The starting design is a 120-residue nanobody that sits against the strands and loops of a thermonuclease family protein from Neisseriaceae.

Target: MWRYVLAIFWLCAYFSAPATAAPSGSLKDTRLNCRVVGISDGDTITCLAAATPHRIRLAGIDAPESKQAYGRRAKQALSQYIYRRNVYIRISDTDRYGRLVGTVYLDGSDINRQMIAAGWAWAYRRYAGADYINAEATARRQKRGLWQDANPVYPQDFRHQRPE

Starting nanobody: EVQLVESGGGLVQPGGSLRLSCTTSTSFGKVIHQGWYRQAPGKQRELVASITLRGRPYYADSMKGRFTISRDNARNTVFLEMNNLTTEDTAVYYCNARVLLRGTTLEDYWGQGTQVTVSS

Computed backbone of the complex, before any changes:
Amino acid sequence: MWRYVLAIFWLCAYFSAPATAAPSGSLKDTRLNCRVVGISDGDTITCLAAATPHRIRLAGIDAPESKQAYGRRAKQALSQYIYRRNVYIRISDTDRYGRLVGTVYLDGSDINRQMIAAGWAWAYRRYAGADYINAEATARRQKRGLWQDANPVYPQDFRHQRPE
Amino acid sequence: EVQLVESGGGLVQPGGSLRLSCTTSTSFGKVIHQGWYRQAPGKQRELVASITLRGRPYYADSMKGRFTISRDNARNTVFLEMNNLTTEDTAVYYCNARVLLRGTTLEDYWGQGTQVTVSS
């Protein structure tokens, strides 16, 4: 009988509140303090903050896959640097599911850069700045870690060979 | 202390378009990830689209290029433009935001949902 469209007006009264000028937009200010409780591979960790574990991908680097040559060594190196340590994460991005991508700092040291400098990861050029690219170049010249191999395979190329 | 304000749903004919919006307000947090999910009757909630902290969009495979996610970082507002709608797009659409509360807590927040109905 009565065909109805009730417009539900939505009241967002709300604030009219004065804009908070808090500058939460800077990437330098997006930080998470946590304790490293797991190492999945050379560029992925689990870090416990306020009783909640968070998966962190190390930004700007690409470590060998777990089944790839040097994968276990890269994982082991990262574990030796940070396992069970209190770190802070500068969050620089998220993935499609909202998982964290960031830079791990221990006692002021950039651990992502250390993985590159020690020869356990590539600078991921799409996202890495000049500092990481230069650290890789130095590790190559000094034949550190995986650079002792005459023909190291990029993790991206390894993934395309479908070694699963 | 975190509020999500959704708008833009409604009734539309097949082939039509809608634009959803969602604003996240927080006094002490930083929004680091935003997305749109939907739930049709009898179905599980599914990801429609998300946008990362750096602004990269991702879409579920089933959206076939008909939807566009975008955002206004200054206002923590995320938009979903939906084009060429079909009856299969009828669902409640939910805004999601992940918010970092001063380095101690990372939480997911959800809107109340907005109904999108596509019918001839």
């Amino acid at each position: 009988m009565w065909r109805y469209v009730l417009a539900i007006f939505w009241l967002c009264a709300y604030f009219s509140a004065p804009a908070t000028a808090a500058p939460s937009g800077s990437l330098k200010d997006t930080r998470l303090n946590c304790r490293v409780v797991g190492i999945s591979d050379g560029d992925t960790i689990t870090c416990l903050a306020a009783a909640t574990p968070h998966r962190i991908r190390l930004a700007g680097i690409d470590a060998p896959e777990s089944k790839q040559a040097y994968g276990r060594r890269a994982k082991q190196a990262l574990s030796q640097y940070i396992y069970r340590r209190n770190v802070y994460i500068r969050i620089s991005d998220t993935d499609r599911y909202g998982r964290l991508v960031g830079t791990v700092y221990l006692d002021g040291s950039d651990i992502n850069r250390q993985m590159i400098a020690a020869g356990w990861a590539w600078a991921y050029r799409r996202y890495a700045g000049a500092d990481y690219i230069n650290a890789e170049a130095t590790a190559r010249r000094q034949k550190r870690g995986l650079w002792q191999d005459a023909n190291p395979v990029y993790p991206q190329d390894f993934r395309h060979q479908r070694p699963e | 202390e975190v509020q999500l304000v959704e708008s833009g749903g409604g009734l539309v004919q097949p082939g039509g378009s809608l634009r959803l919006s969602c604003t996240t307000s927080t006094s002490f947090g930083k929004v680091i990830h935003q997305g749109w999910y939907r739930q049709a009757p009898g179905k599980q909630r599914e990801l429609v689209a998300s946008i990362t902290l750096r602004g990269r969009p991702y879409y579920a495979d089933s959206m076939k290029g008909r939807f566009t996610i975008s955002r206004d970082n200054a206002r923590n507002t995320v938009f979903l433009e939906m084009n060429n709608l079909t009856t299969e797009d009828t669902a409640v659409y939910y805004c999601n935001a992940r918010v970092l509360l001063r380095g101690t807590t990372l939480e997911d927040y959800w809107g109340q949902g907005t109904q999108v109905t596509v019918s001839s």

Numbering is sequential along each chain, with no antibody scheme. The binder's CDR2 loop and His33 of CDR1 cover the target from Ile91 to Gly98, while CDR3 reaches target Thr30, Arg31, Asn33 and His54. All structures and outcomes here are computed predictions, unverified by measurement.

## Trial 1: position 54

With isoleucine in place of Arg54, predicted binding is better than the starting design's. This CDR2 residue gives up a hydrogen bond to the backbone of target Ser92 but keeps its packing and backbone hydrogen bond with target Asp93. A compact, nonpolar side chain seems to suit the spot. This becomes the working design.

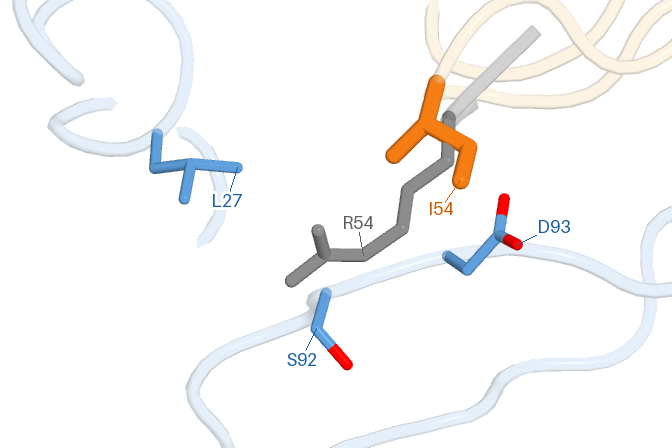
Isoleucine (orange) in place of Arg54 (gray), with target Leu27, Ser92 and Asp93 in blue. The close-ups each come from a single predicted structure, whose polar contacts are dashed; the discussion ignores those that don't recur across predictions.

## Trial 2: position 30

The variant with arginine in place of Lys30 is predicted to engage the target about as strongly as the working design. In CDR1, lysine rests against target Asp29 and Thr30, and arginine against Thr30 alone. Both are long and positive, which may make them interchangeable. Lysine stays.

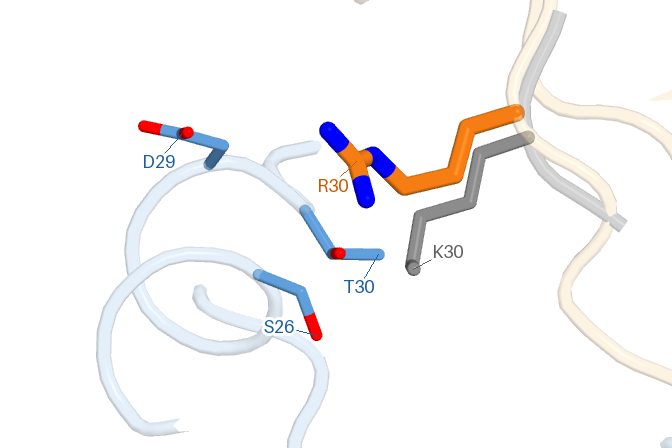
Arginine in place of Lys30, with target Ser26, Asp29 and Thr30.

## Trial 3: position 32

With tyrosine in place of Ile32, the modelled grip is looser. Isoleucine only grazes the target, whereas tyrosine presses on its Thr30, Ile91 and Thr94. Binder Lys30 and Leu53 both lose packing, suggesting that the ring crowds its neighbours. Isoleucine stays.

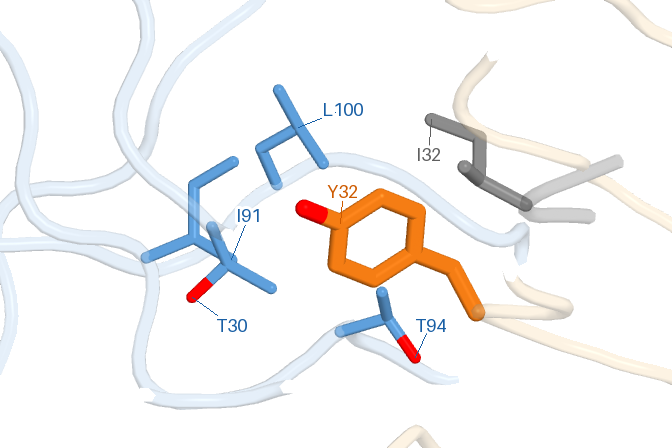
Tyrosine in place of Ile32, with target Thr30, Ile91, Thr94 and Leu100.

## Trial 4: position 104

Introducing valine in place of Thr104 lowers predicted affinity. The CDR3 threonine hardly meets the target, while valine packs against target Ala49 and makes a backbone hydrogen bond to target His54. Binder Lys30, Leu53 and Leu100 lose packing, which may outweigh these gains. The change is dropped.

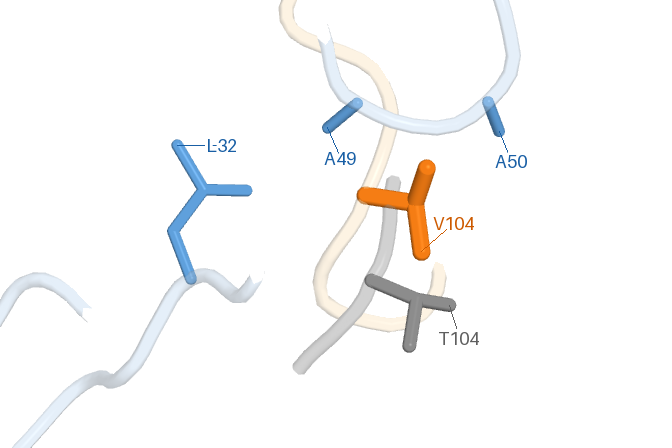
Valine in place of Thr104, with target Leu32, Ala49 and Ala50.

## Trial 5: position 103

Arginine in place of Gly103 has the predicted advantage over the working design. The backbone hydrogen bond to target Asn33 remains, and the new side chain lies against target Arg31. Both arginines are positive, so the added packing apparently outweighs any repulsion. The change is kept.

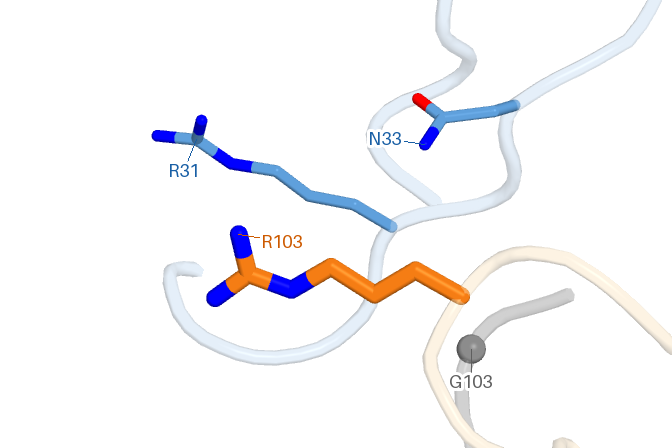
Arginine in place of Gly103, with target Arg31 and Asn33.

## Trial 6: positions 32 and 104

Next come proline in place of Ile32 and isoleucine in place of Thr104, giving a far looser predicted binder. Both make closer contact than before, proline with target Thr94 and Leu100, isoleucine with target Ala49 and His54. But the nanobody shifts: its His33 and Leu47 leave target Tyr97, and His33 loses its hydrogen bond to target Gly98. The blame cannot be divided, and neither change is kept.

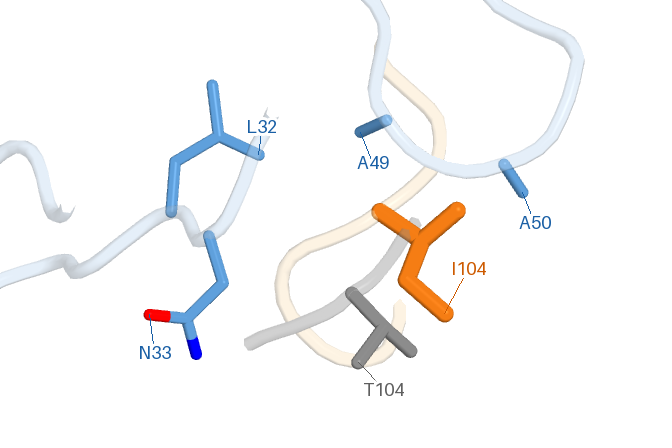
Isoleucine in place of Thr104, with target Leu32, Asn33, Ala49 and Ala50.

## Trial 7: position 32

With alanine in place of Ile32, computed binding is far worse. The nanobody moves, bringing alanine against target Leu27 and breaking the same contacts with target Tyr97 and Gly98. Isoleucine stays, and despite its light touch it may help set the binding angle.

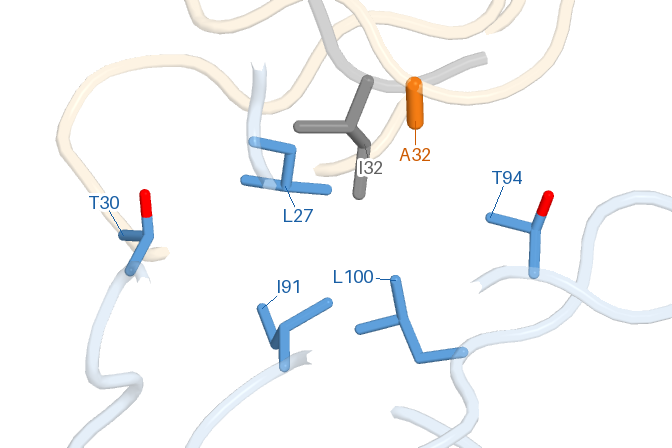
Alanine in place of Ile32, with target Leu27, Thr30, Ile91, Thr94 and Leu100.

## Trial 8: positions 52 and 101

The variant with serine in place of Thr52 and isoleucine in place of Leu101 is expected to engage the target more strongly. Serine keeps the hydrogen bond to target Asp93 but loses threonine's packing against target Thr94. Position 101 has no lasting contact either way. Binder Leu47 and Tyr58 gain packing against target Arg96 and Asp95 respectively, perhaps reflecting a closer fit. Both changes are kept, though neither can be credited alone.

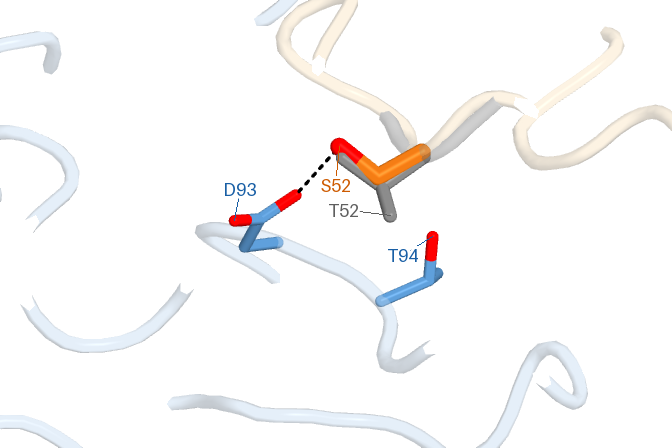
Serine in place of Thr52, with target Asp93 and Thr94 and the old binder overlaid on the new pose.

## Trial 9: position 103

With histidine in place of Arg103, the predicted grip is about the same. Histidine keeps the contacts with target Arg31 and Asn33, adding packing against target Asp29 and a hydrogen bond to the Arg31 backbone. These extras bring no clear benefit, so arginine stays.

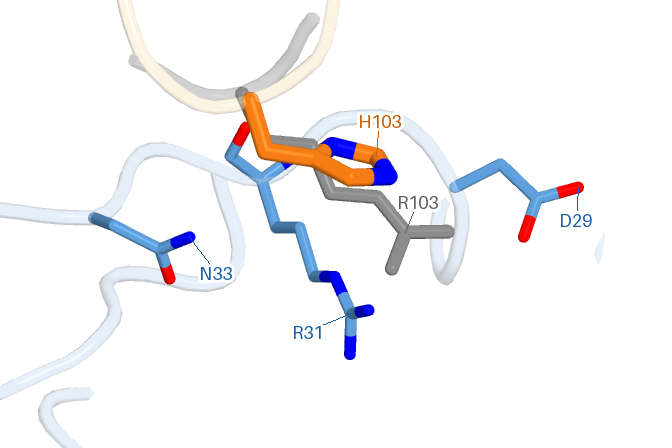
Histidine in place of Arg103, with target Asp29, Arg31 and Asn33.

## Trial 10: position 100

Introducing phenylalanine in place of the binder's Leu100 sharply lowers predicted affinity. Either side chain meets target Thr30 and Leu32, but the rigid ring may need more room. The nanobody shifts, losing contacts that include the hydrogen bond from its Arg98 to target His54. Leucine stays.

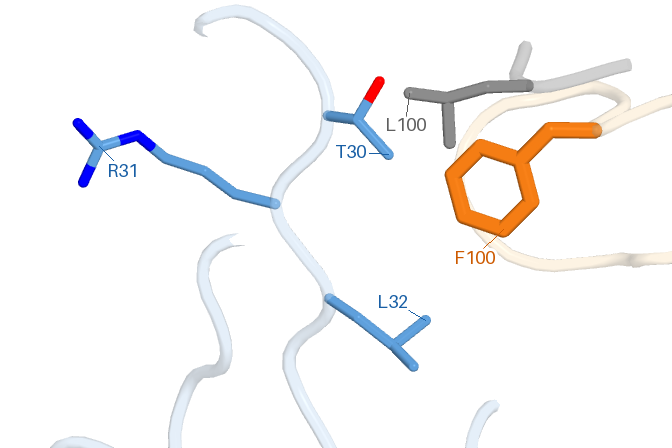
Phenylalanine in place of binder Leu100, with target Thr30, Arg31 and Leu32.

## Trial 11: positions 34 and 103

Serine in place of both Gln34 and Arg103 gives a predicted tie with the working design. Position 34 has no steady contact before or after. Ser103 trades packing against target Arg31 for a hydrogen bond to its backbone, and still bonds to target Asn33. Neither change is kept.

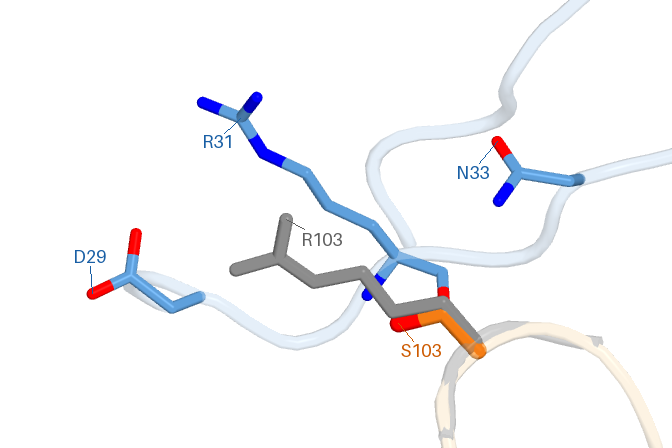
Serine in place of Arg103, with target Asp29, Arg31 and Asn33.

## Trial 12: position 30

Arginine in place of Lys30 returns on the updated working design, and the modelled binder is about equally tight. Arginine keeps lysine's packing against target Thr30 and adds a hydrogen bond to it, apparently worth little. Lysine stays.

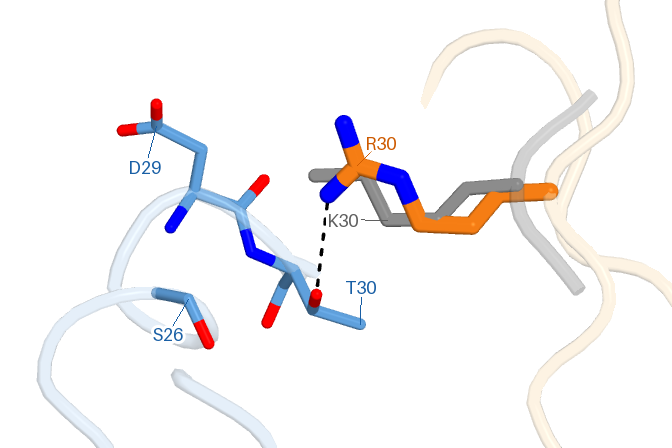
Arginine in place of Lys30, with target Ser26, Asp29 and Thr30.

## Trial 13: position 54

With glycine in place of Ile54, predicted binding is worse. The backbone hydrogen bond to target Asp93 survives, but isoleucine's packing against target Leu27 and Asp93 disappears, as does a backbone bond from binder Leu106 to target His54. The nonpolar bulk seems useful, and isoleucine stays.

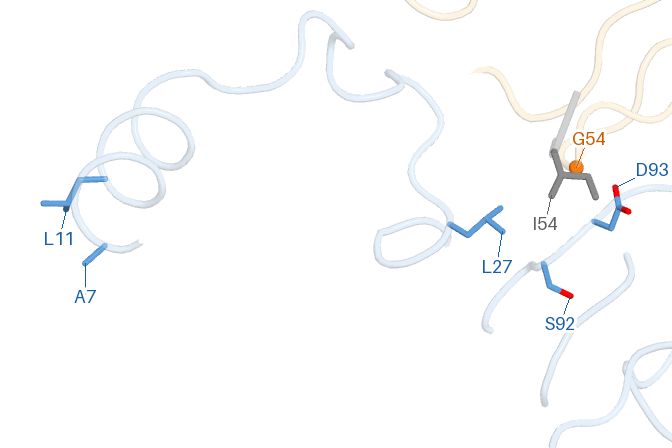
Glycine in place of Ile54, with target residues including Leu27, Ser92 and Asp93.

## Trial 14: positions 58 and 98

The variant with arginine in place of Tyr58 and methionine in place of Arg98 is predicted to engage far less strongly. Tyr58 had packed against target Asp95 and Arg96, and Arg98 had hydrogen-bonded to target His54 and Gly98. Methionine cannot donate those bonds, but the variant has no reliable placement, so the cause is uncertain. Both changes are dropped.

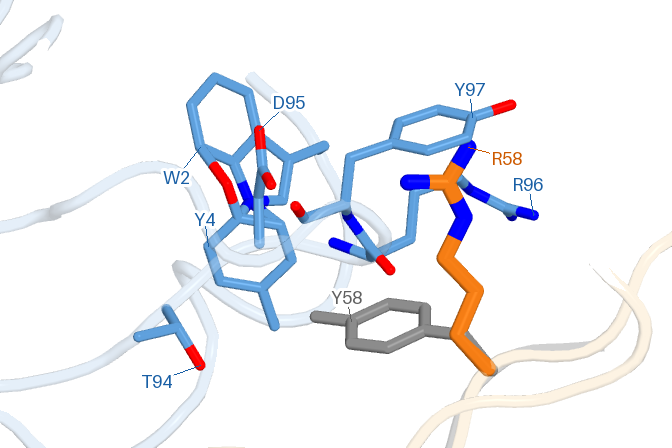
Arginine in place of Tyr58, overlaid on the earlier pose, with target residues including Asp95, Arg96 and Tyr97.

## Trial 15: position 103

With tyrosine in place of Arg103, the computed grip is essentially unchanged. Like arginine, tyrosine lies against target Arg31 and pairs its backbone with target Asn33, suggesting that charge matters little here. Arginine stays.

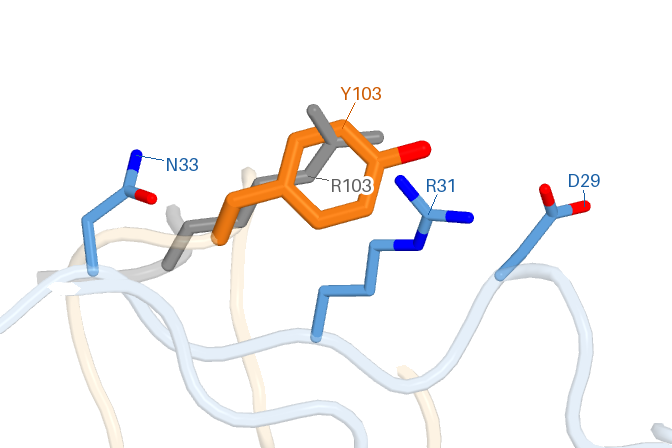
Tyrosine in place of Arg103, with target Asp29, Arg31 and Asn33.

## Trial 16: position 52

Introducing leucine in place of Ser52 greatly reduces predicted affinity. The variant cannot be placed with confidence, so its contacts are unknown. Leucine is bulkier than serine or threonine and lacks the hydroxyl both offer target Asp93, either of which could explain the drop. Serine stays.

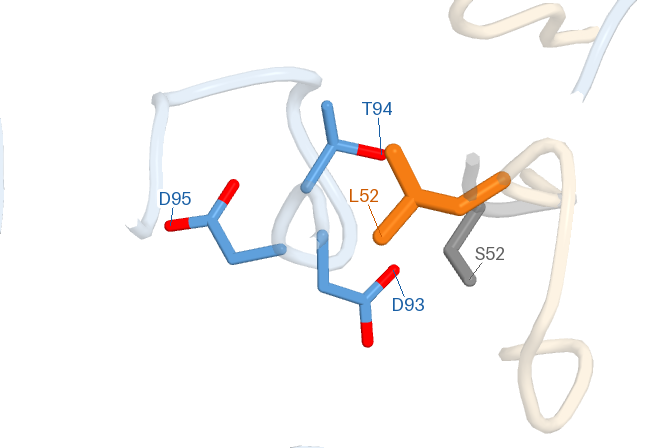
Leucine in place of Ser52, overlaid on the earlier pose, with target Asp93, Thr94 and Asp95.

## Trial 17: position 31

Serine in place of Val31 leaves a large predicted advantage with the working design. Neither residue has a steady target contact, and the one loss, a hydrogen bond from binder Glu107 to target Thr52, hardly explains the result. Valine may support the shape of CDR1, and it stays.

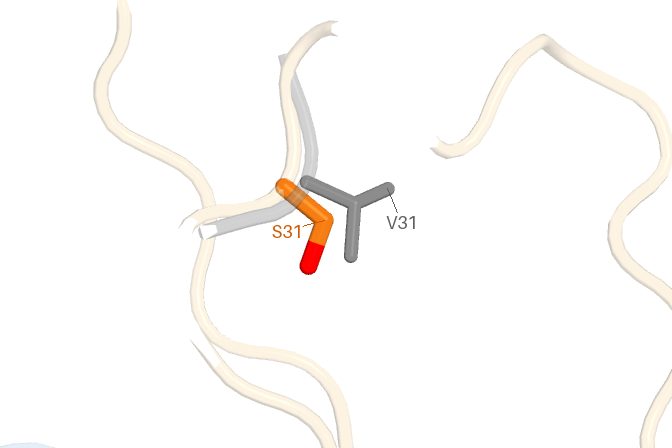
Serine in place of Val31, with the old binder overlaid on the new pose and no target residue close enough to draw.

## What the target wants

The best design is the one from trial 8, predicted to bind far better than the start. It carries serine in place of Thr52, isoleucine in place of both Arg54 and Leu101, and arginine in place of Gly103.

Final nanobody: EVQLVESGGGLVQPGGSLRLSCTTSTSFGKVIHQGWYRQAPGKQRELVASISLIGRPYYADSMKGRFTISRDNARNTVFLEMNNLTTEDTAVYYCNARVLIRRTTLEDYWGQGTQVTVSS

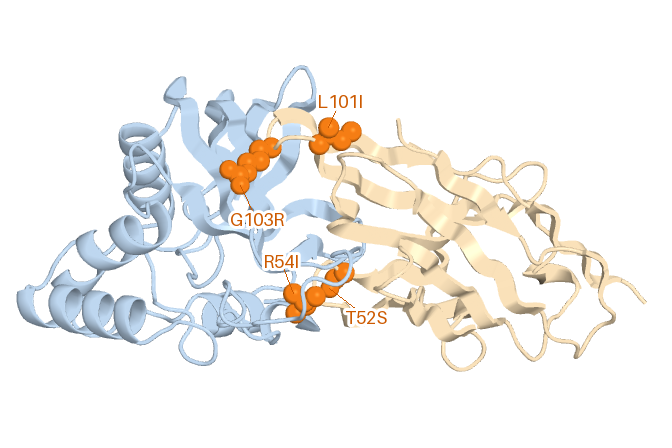
The final complex, with the target pale blue, the binder pale orange and the changed side chains as orange spheres.

The predictions favor a binder anchored on the target's Ile91 to Gly98 stretch. Binder His33 supplies hydrogen bonds and packing, Leu47, Leu53 and Tyr58 add packing, and Arg56 forms a salt bridge with target Asp93. Near that aspartate, they favor a small hydroxyl side chain at binder position 52 and a nonpolar one at 54.

In CDR3, the favored design has Arg98 bonding to target His54 and Gly98, with leucines at 100 and 106 against target Leu32. Binder position 103 seems to benefit from having a side chain, though several kinds serve, and position 30 accepts lysine or arginine.

The predictions argue for keeping the binder's Val31, Ile32 and Thr104, despite their scant contact. They argue against leucine at 52, phenylalanine at 100 and replacing Tyr58 and Arg98 together. New local contacts appear to be a poor trade when they pull the nanobody off the target's Arg96 and Tyr97 loop.